The most distinctive feature of this site was a proline held between a lysine and a phenylalanine in an exposed loop of the target, beside a helix rich in greasy and amide side chains. The target was a response regulator from Xanthomonadaceae, and the sequence shown may be only one of its domains. Response regulators are bacterial signaling proteins, typically switched by phosphorylation of an aspartate. The binder was a nanobody, a single antibody domain that meets its target mainly through three loops, CDR1 to CDR3. Every structure described here was computed, as was every verdict on binding; nothing was measured.

Target sequence: MGLDGKAVRVLLVEDEPTLMMVLEQAIAQVGYDVSKTAEDLPTALACAEEAAFDVAVLDVNLNGVESYPVADRLVELGVPFLFTTGLGANRLPDRFKGTPFLEKPFRLKEIAAALQSLRQELEVH

Starting nanobody: QVQLQESGGGLVQAGGSLRLSCAASGTIDDIFFMGWYRQAPGKEREFVATILSSGDKIYADSVKGRFTISRDNAKNTVYLQMNSLKPEDTAVYYCAVVESDNLSDLYWGQGTQVTVSS

Structure prediction before any mutation:
Amino acid sequence: MGLDGKAVRVLLVEDEPTLMMVLEQAIAQVGYDVSKTAEDLPTALACAEEAAFDVAVLDVNLNGVESYPVADRLVELGVPFLFTTGLGANRLPDRFKGTPFLEKPFRLKEIAAALQSLRQELEVH
Amino acid sequence: QVQLQESGGGLVQAGGSLRLSCAASGTIDDIFFMGWYRQAPGKEREFVATILSSGDKIYADSVKGRFTISRDNAKNTVYLQMNSLKPEDTAVYYCAVVESDNLSDLYWGQGTQVTVSS
Repeated sequence: MGLDGKAVRVLLVEDEPTLMMVLEQAIAQVGYDVSKTAEDLPTALACAEEAAFDVAVLDVNLNGVESYPVADRLVELGVPFLFTTGLGANRLPDRFKGTPFLEKPFRLKEIAAALQSLRQELEVH
Repeated sequence: QVQLQESGGGLVQAGGSLRLSCAASGTIDDIFFMGWYRQAPGKEREFVATILSSGDKIYADSVKGRFTISRDNAKNTVYLQMNSLKPEDTAVYYCAVVESDNLSDLYWGQGTQVTVSS
């Protein structure tokens, strides 16, 4: 449940449509609401400007293009987020070296724990 | 190693019915997701229906009310009952499985052809 009894809303950014569907269902099953999805960088940037979500899950690689501009915008907006990546955290730019991440392949329990960490960030502030 | 075997495809007249089956075998501990996707010639593979480990069922809008997904947990088998078939349903239908311990990889079957003639 979210901050006021409503489910915490998630922006999900993932370029592979089948994995997008799996992640939408996994996120829903662990108690969150996927309120926005984006499959490429331009759509993700547009979604970030709408601010219709509370936290975000960002794939690092979107069709060969990095999602870092979206992450930069989320930092400016104060929106908690995590990365999903196949490359490991040591490949992230220095400015993101403290950002939570899930390395592929990951488990349902791991995404649940990562989202709980982001939810706690919202509740503190 | 999960192996998937689809069956039940074929040729059917518009308005007819088919029932697809997908049996999962191999080393399967916790299945999160079993479902069906389809791919028509020249198009992207698209979602059809899934049944989650919770028992919840999810359908693409284009098949709601016509297709029913079900699962036999004892046999690790998922079924897709397809009624009121339309020529637009013509495609190769693929079974997909996701394990709870590996959400980023889907296991796919080889597919079964469904052809709906007008």

Residues are numbered sequentially along each chain as shown, not by an antibody scheme. The proline was the target's Pro105, flanked by Lys104 and Phe106, with Arg107 and Leu108 following. The helix ran through the target's Thr18, Leu19, Met21, Val22, Gln25, Ala26 and Gln29. In the starting pose, the binder's CDR3 lay along the loop, with Leu103 at its center, while Phe32 in CDR1 and Leu52 and Ile58 in CDR2 covered the helix.

## Trial 1: Leu52Tyr/Val98Tyr

This trial placed tyrosine at two binder positions, 52 in CDR2 and 98 in CDR3. Predicted affinity decreased greatly, and the starting design remained the current lead. Leu52 had packed against the target's Gln25, and Val98 against its Val22. Neither tyrosine could be placed reliably, so the new contacts are unknown. The added bulk may have been hard to accommodate, though the pair does not show at which position.

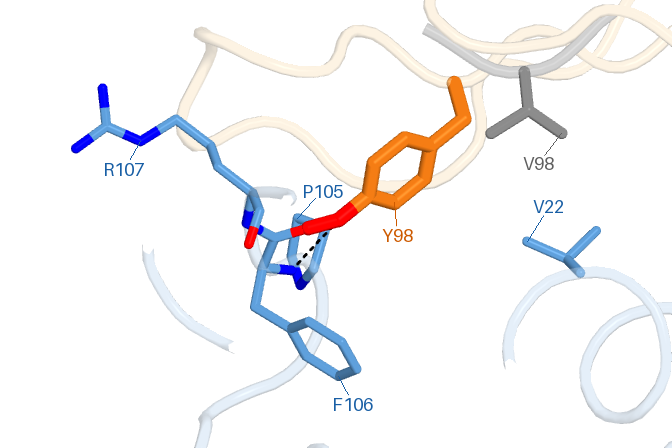
Val98Tyr near the target's Val22 and Phe106, with the old side chain in gray, the new one in orange and the target's residues in blue. Dashes in these pictures mark polar contacts in a single prediction; the text goes by what most predictions agree on, which may be fewer bonds.

## Trial 2: Val98Leu/Ser104Thr

Two smaller substitutions in CDR3 followed, Val98Leu and Ser104Thr, each adding little bulk. Predicted affinity again decreased greatly, and the lead did not change. Val98 had touched the target's Val22, while Ser104 had rested against Leu19 and Lys104 of the target. The model gave no dependable position for either replacement, so the contacts offer no explanation, and the two effects cannot be separated.

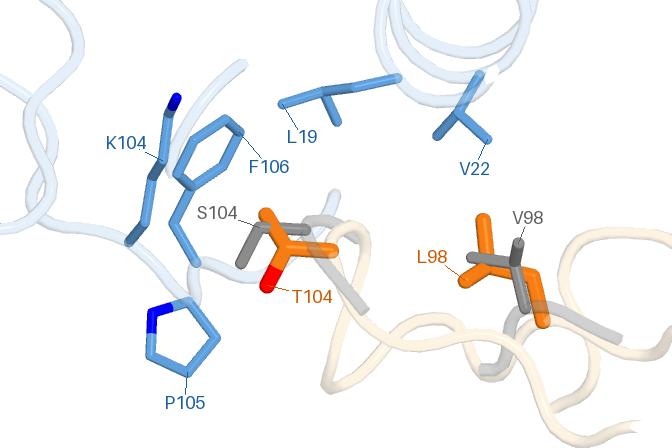
Val98Leu and Ser104Thr beside the target's Leu19, Val22 and Lys104.

## Trial 3: Ile58His/Asp101Gln

Here the binder's Ile58, in CDR2, became histidine, and Asp101, in CDR3, became glutamine. Predicted affinity was essentially unchanged, so neither substitution was carried forward. His58 kept the packing on the target's Gln25 that Ile58 had made. Gln101 settled against the target's Arg107, which Asp101 had only grazed. The extra contact may have been offset by the loss of aspartate's negative charge near a positively charged arginine.

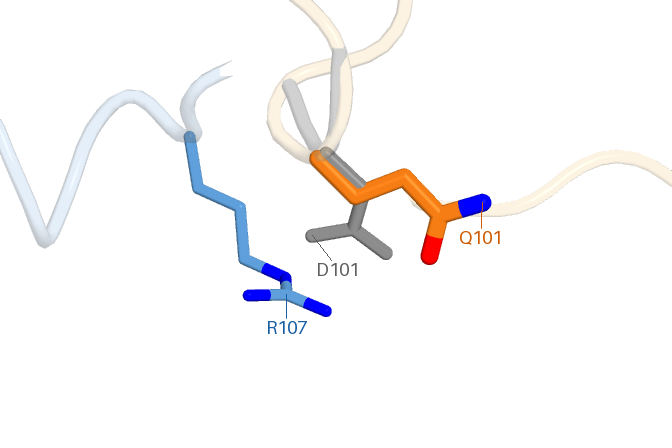
Asp101Gln beside the target's Arg107.

## Trial 4: Ser100Glu/Ser104Arg

Both substitutions put a charged side chain into CDR3: glutamate at position 100 and arginine at position 104. Predicted affinity decreased, and the starting design stayed in front. Ser100 had joined the target's Leu108 through a backbone-to-backbone hydrogen bond, and Ser104 had packed on the target's Leu19 and Lys104. Neither new side chain had a trustworthy placement. One plausible difficulty was repulsion between Arg104 and the target's Lys104, both positively charged, but the paired design leaves Glu100's share open.

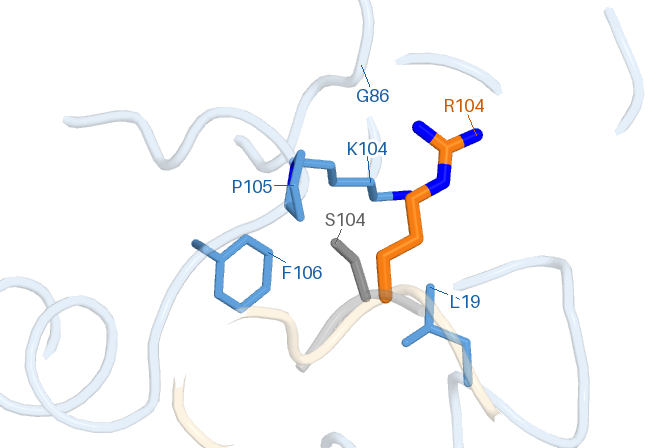
Ser104Arg near the target's Leu19, Lys104 and Pro105.

## Trial 5: Asn102Asp/Ser104Val

This trial changed Asn102 to aspartate and Ser104 to valine, both in CDR3. Predicted affinity increased, and the double variant became the current lead. Asp102 held the same place against the target's Pro105. Val104 kept its predecessor's contacts with the target's Leu19 and Lys104 and extended them to Pro105 and Phe106. Elsewhere, Ser53 gained a hydrogen bond to the target's Gln29, while Phe33, Leu103 and Leu106 each gave up a helix contact. Valine's nonpolar side chain probably suited this largely greasy patch better than serine's hydroxyl, although Asp102 may also have contributed.

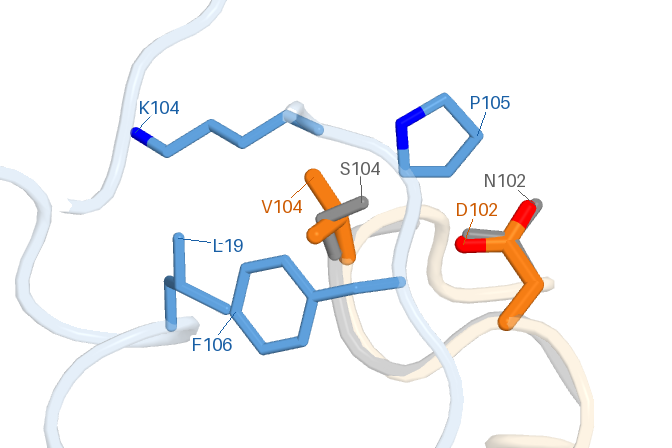
Asn102Asp and Ser104Val against the target's Lys104, Pro105 and Phe106.

## Trial 6: Leu52Phe/Leu103Trp

Two leucines were exchanged for aromatic residues, Leu52Phe in CDR2 and Leu103Trp in CDR3. Predicted affinity decreased greatly, and the lead from Trial 5 was retained. Leu103 had been the central contact of CDR3, packing on the target's Leu23, Phe106, Arg107 and Leu108 and sharing a backbone-to-backbone hydrogen bond with Phe106. Leu52 had covered Gln25. Neither aromatic side chain was confidently placed. Tryptophan is much larger than leucine and may have been too big for the space, but Phe52 could equally have done harm.

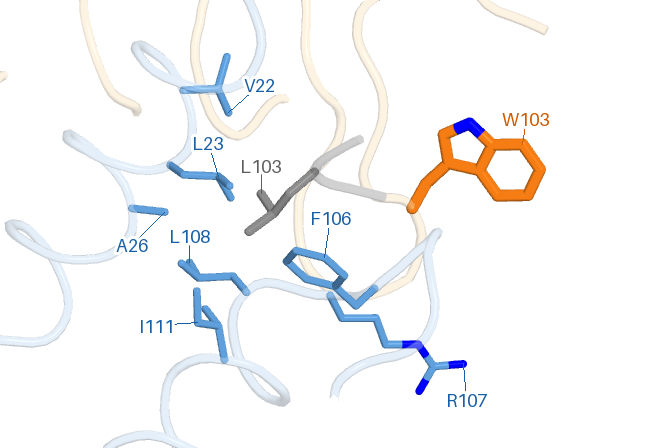
Leu103Trp laid onto the earlier design's pose, near the target's Val22, Phe106 and Leu108.

## Trial 7: Ser54Asn/Ser100Glu

Two serines were replaced by longer side chains, Ser54Asn in CDR2 and Ser100Glu in CDR3. Predicted affinity increased, and both substitutions entered the current lead. Asn54 packed on the target's Gln29, where Ser54 had made only marginal contact. Glu100 preserved the backbone-to-backbone bond with the target's Leu108 and added packing against that leucine. The greater reach of both side chains likely helped, in proportions the pair cannot reveal. Glutamate had also been present in the weaker Trial 4 design, which makes Arg104 the likelier problem there.

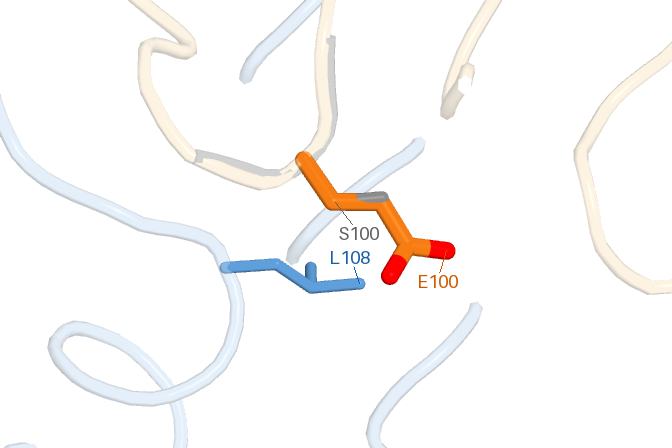
Ser100Glu beside the target's Leu108.

## Trial 8: Phe33Leu/Ile58Tyr

Phe33, in CDR1, became leucine, and Ile58, in CDR2, became tyrosine. Predicted affinity increased, and this version took over as the current lead. The direct contacts did not simply grow: Leu33 only skimmed the target's Val22 and Gln25, and Tyr58 kept Gln25 but lost Met21. Phe32 also lost its contact with Val22. In exchange, the binder's Thr50 gained a hydrogen bond to Gln25, a polar partner for a polar residue, which may have outweighed the thinner packing.

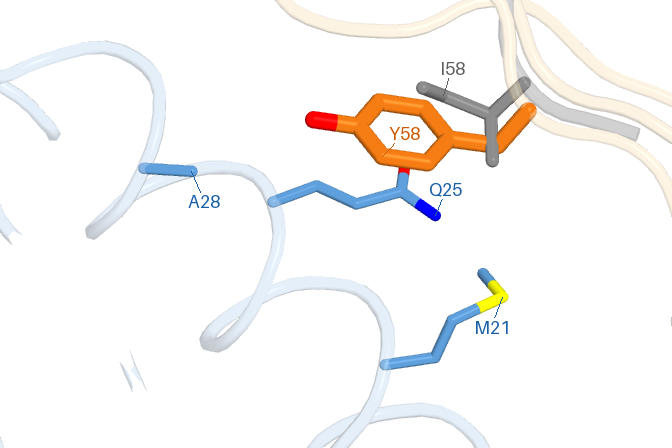
Ile58Tyr near the target's Met21 and Gln25.

## Trial 9: Phe32Ile/Leu103Ala

This trial trimmed two large greasy side chains, Phe32 to isoleucine in CDR1 and Leu103 to alanine in CDR3. Predicted affinity decreased greatly, leaving the lead from Trial 8 in place. Phe32 had spanned the target's Gln25, Ala26, Gln29 and Leu108, while Leu103 had packed on Leu23, Phe106, Arg107 and Leu108. No reliable pose was available for either replacement. Lost greasy surface is a reasonable suspicion, since alanine in particular is far smaller than leucine, but the two losses cannot be told apart.

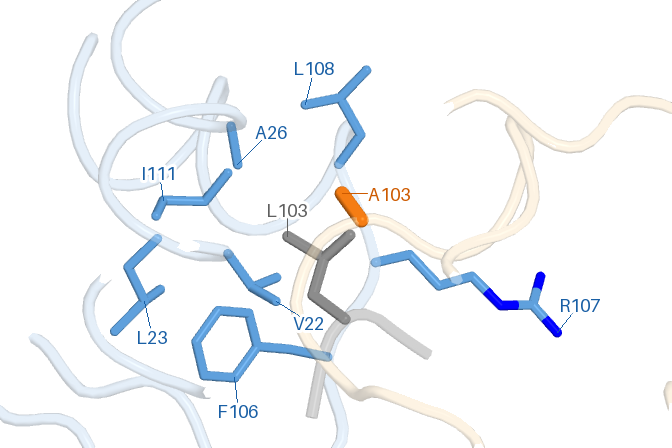
Leu103Ala near the target's Leu23, Phe106 and Leu108.

## Trial 10: Phe32Met/Leu52Gln

Phe32 was changed to methionine in CDR1 and Leu52 to glutamine in CDR2. Predicted affinity decreased greatly, and the lead was kept. Phe32 had covered the target's Gln25, Ala26, Gln29 and Leu108; Leu52 had packed on Gln25 as well. Neither new residue was placed with confidence. Methionine is greasy but lacks an aromatic ring, while glutamine brings polarity, and either change might have cost the binder.

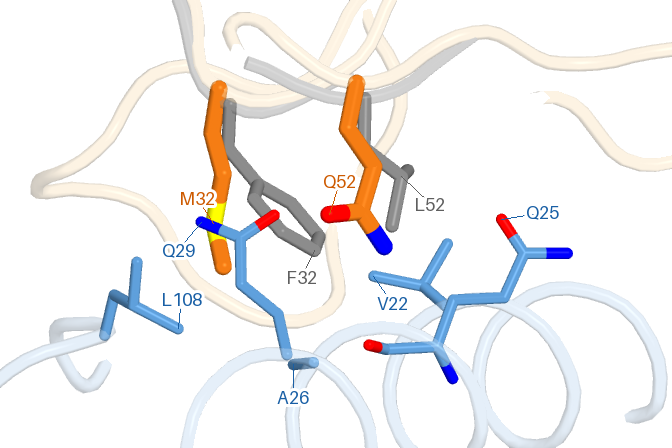
Phe32Met and Leu52Gln laid onto the earlier design's pose, near the target's Gln25, Ala26 and Gln29.

## Trial 11: Thr50Ile/Leu103Ile

Isoleucine replaced both Thr50 in CDR2 and Leu103 in CDR3. Predicted affinity decreased, so the lead was unchanged. Ile103 reproduced every listed contact of Leu103, including the backbone-to-backbone bond with the target's Phe106. At position 50, however, the hydrogen bond to the target's Gln25 vanished, as isoleucine has no polar group in its side chain. The neighboring Ser53 and Asn54 also lost their contacts with Gln29. The contacts therefore point toward position 50, without clearing Ile103.

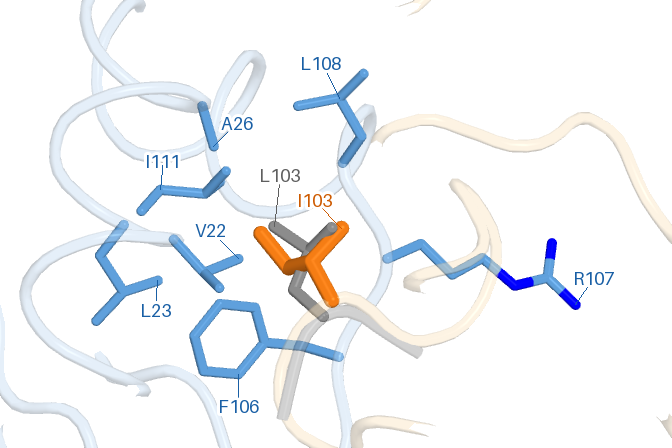
Leu103Ile near the target's Leu23, Phe106 and Leu108.

## Trial 12: Ser53Asn/Leu106Pro

Ser53 in CDR2 became asparagine, and Leu106 near the end of CDR3 became proline. Predicted affinity increased, and the pair was carried into the current lead. Asn53 retained the hydrogen bond to the target's Gln29. Pro106 gave up most of the packing Leu106 had made on Thr18 and Val22, yet Phe32 and Leu103 both gained contact with Val22. Proline's rigidity may have steadied the loop, but the contacts alone do not settle the matter.

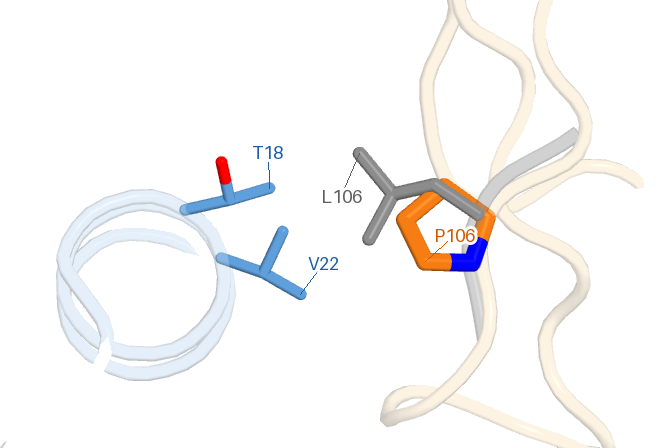
Leu106Pro near the target's Thr18 and Val22.

## Trial 13: Leu103Ser/Pro106Tyr

In CDR3, Leu103 was changed to serine and the newly introduced Pro106 to tyrosine. Predicted affinity decreased greatly, and the lead from Trial 12 stood. Leu103 had packed on the target's Val22, Phe106, Arg107 and Leu108, whereas Pro106 had scarcely met Thr18. Neither replacement had a dependable pose. Serine is small and polar, a poor substitute for leucine among greasy neighbors, though Tyr106 may have added to the damage.

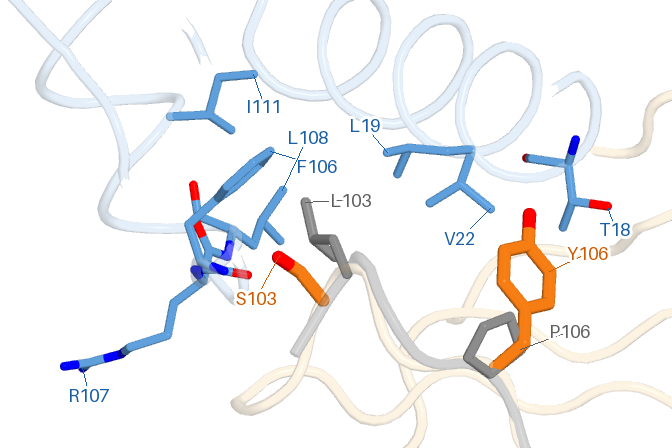
Leu103Ser and Pro106Tyr laid onto the earlier design's pose, near the target's Thr18, Val22 and Phe106.

## Trial 14: Phe32Leu/Glu100Leu

Leucine was introduced at Phe32 in CDR1 and at Glu100 in CDR3. Predicted affinity decreased, and the lead was not replaced. Leu100 kept both the backbone-to-backbone bond and the packing on the target's Leu108. Leu32 held only Ala26, losing the target's Val22, Gln29 and Leu108, and Leu103 lost Val22 too. The smaller, nonaromatic side chain at position 32 probably covered too little, although the loss of Glu100's charge could also have mattered.

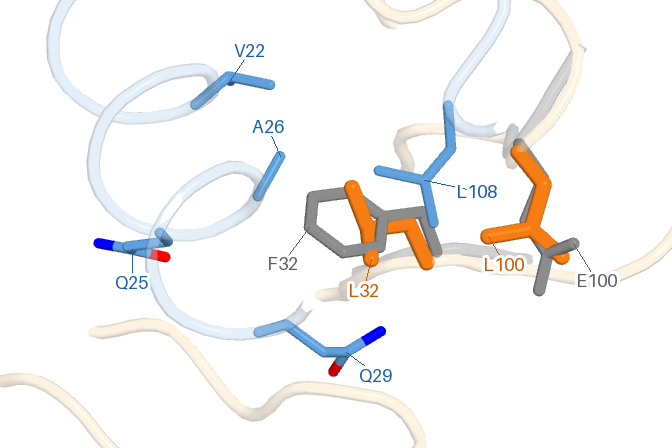
Phe32Leu and Glu100Leu near the target's Ala26, Gln29 and Leu108.

## Trial 15: Phe32Tyr/Glu100Ala

Phe32 became tyrosine in CDR1, and Glu100 became alanine in CDR3. Predicted affinity decreased, and the lead remained the Trial 12 design. Tyr32's side chain formed hydrogen bonds to the backbone of the target's Gln25 and Ala26, but its packing on Val22 and Gln29 disappeared. Ala100 kept the backbone-to-backbone bond with Leu108 without the side-chain packing. Tyr37 and Leu103 also lost contacts, with Thr18 and Val22 respectively. The new polar bonds apparently did not repay the lost packing.

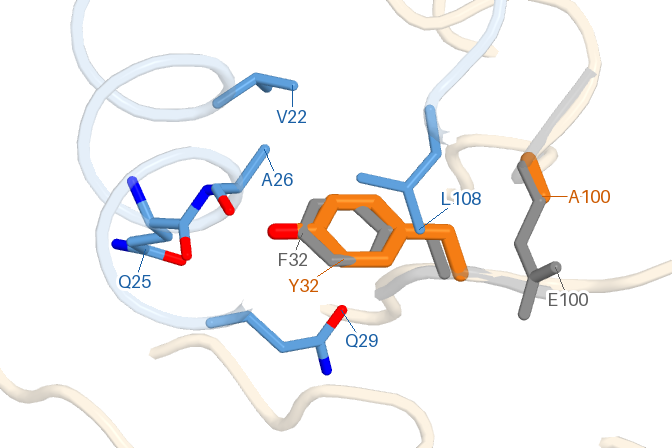
Phe32Tyr and Glu100Ala near the target's Gln25, Ala26 and Leu108.

## The finished design

The overall best was the design from Trial 12, with predicted affinity far above that of the start. It carried Phe33Leu, Ser53Asn, Ser54Asn, Ile58Tyr, Ser100Glu, Asn102Asp, Ser104Val and Leu106Pro.

Final nanobody: QVQLQESGGGLVQAGGSLRLSCAASGTIDDIFLMGWYRQAPGKEREFVATILNNGDKYYADSVKGRFTISRDNAKNTVYLQMNSLKPEDTAVYYCAVVEEDDLVDPYWGQGTQVTVSS

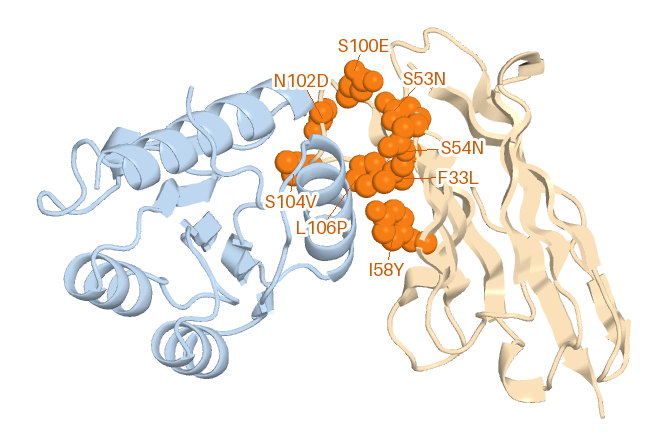
The whole final complex, with the target in pale blue, the binder in pale orange and the side chains that differ from the start as orange spheres.

## What this target wanted from a binder

The predictions favored a greasy center flanked by polar contacts. At binder position 103, leucine was preferred: it met the target's Val22, Phe106, Arg107 and Leu108, and every design with tryptophan, alanine, serine or isoleucine there fell behind. At position 32, phenylalanine was favored over isoleucine, methionine, leucine and tyrosine. Leu52 and Val98 also resisted every replacement tried. All these changes came in pairs, so the evidence for each position is suggestive rather than isolated.

Beside the target's Lys104 and Pro105, position 104 favored a compact, nonpolar valine; threonine and arginine appeared only in weaker designs. Against the target's Gln25 and Gln29, polar or mixed side chains did well: Thr50, Asn53, Asn54 and Tyr58. Glu100 was favored beside Leu108 once Arg104 was absent, and Pro106 outperformed leucine in its pair.

The predictions thus advised against shrinking or enlarging Leu103, giving up the aromatic ring at position 32, placing positive charge beside Lys104, or trading Thr50's hydrogen bond for grease. They also showed that keeping a contact, or even adding one, did not guarantee higher predicted affinity.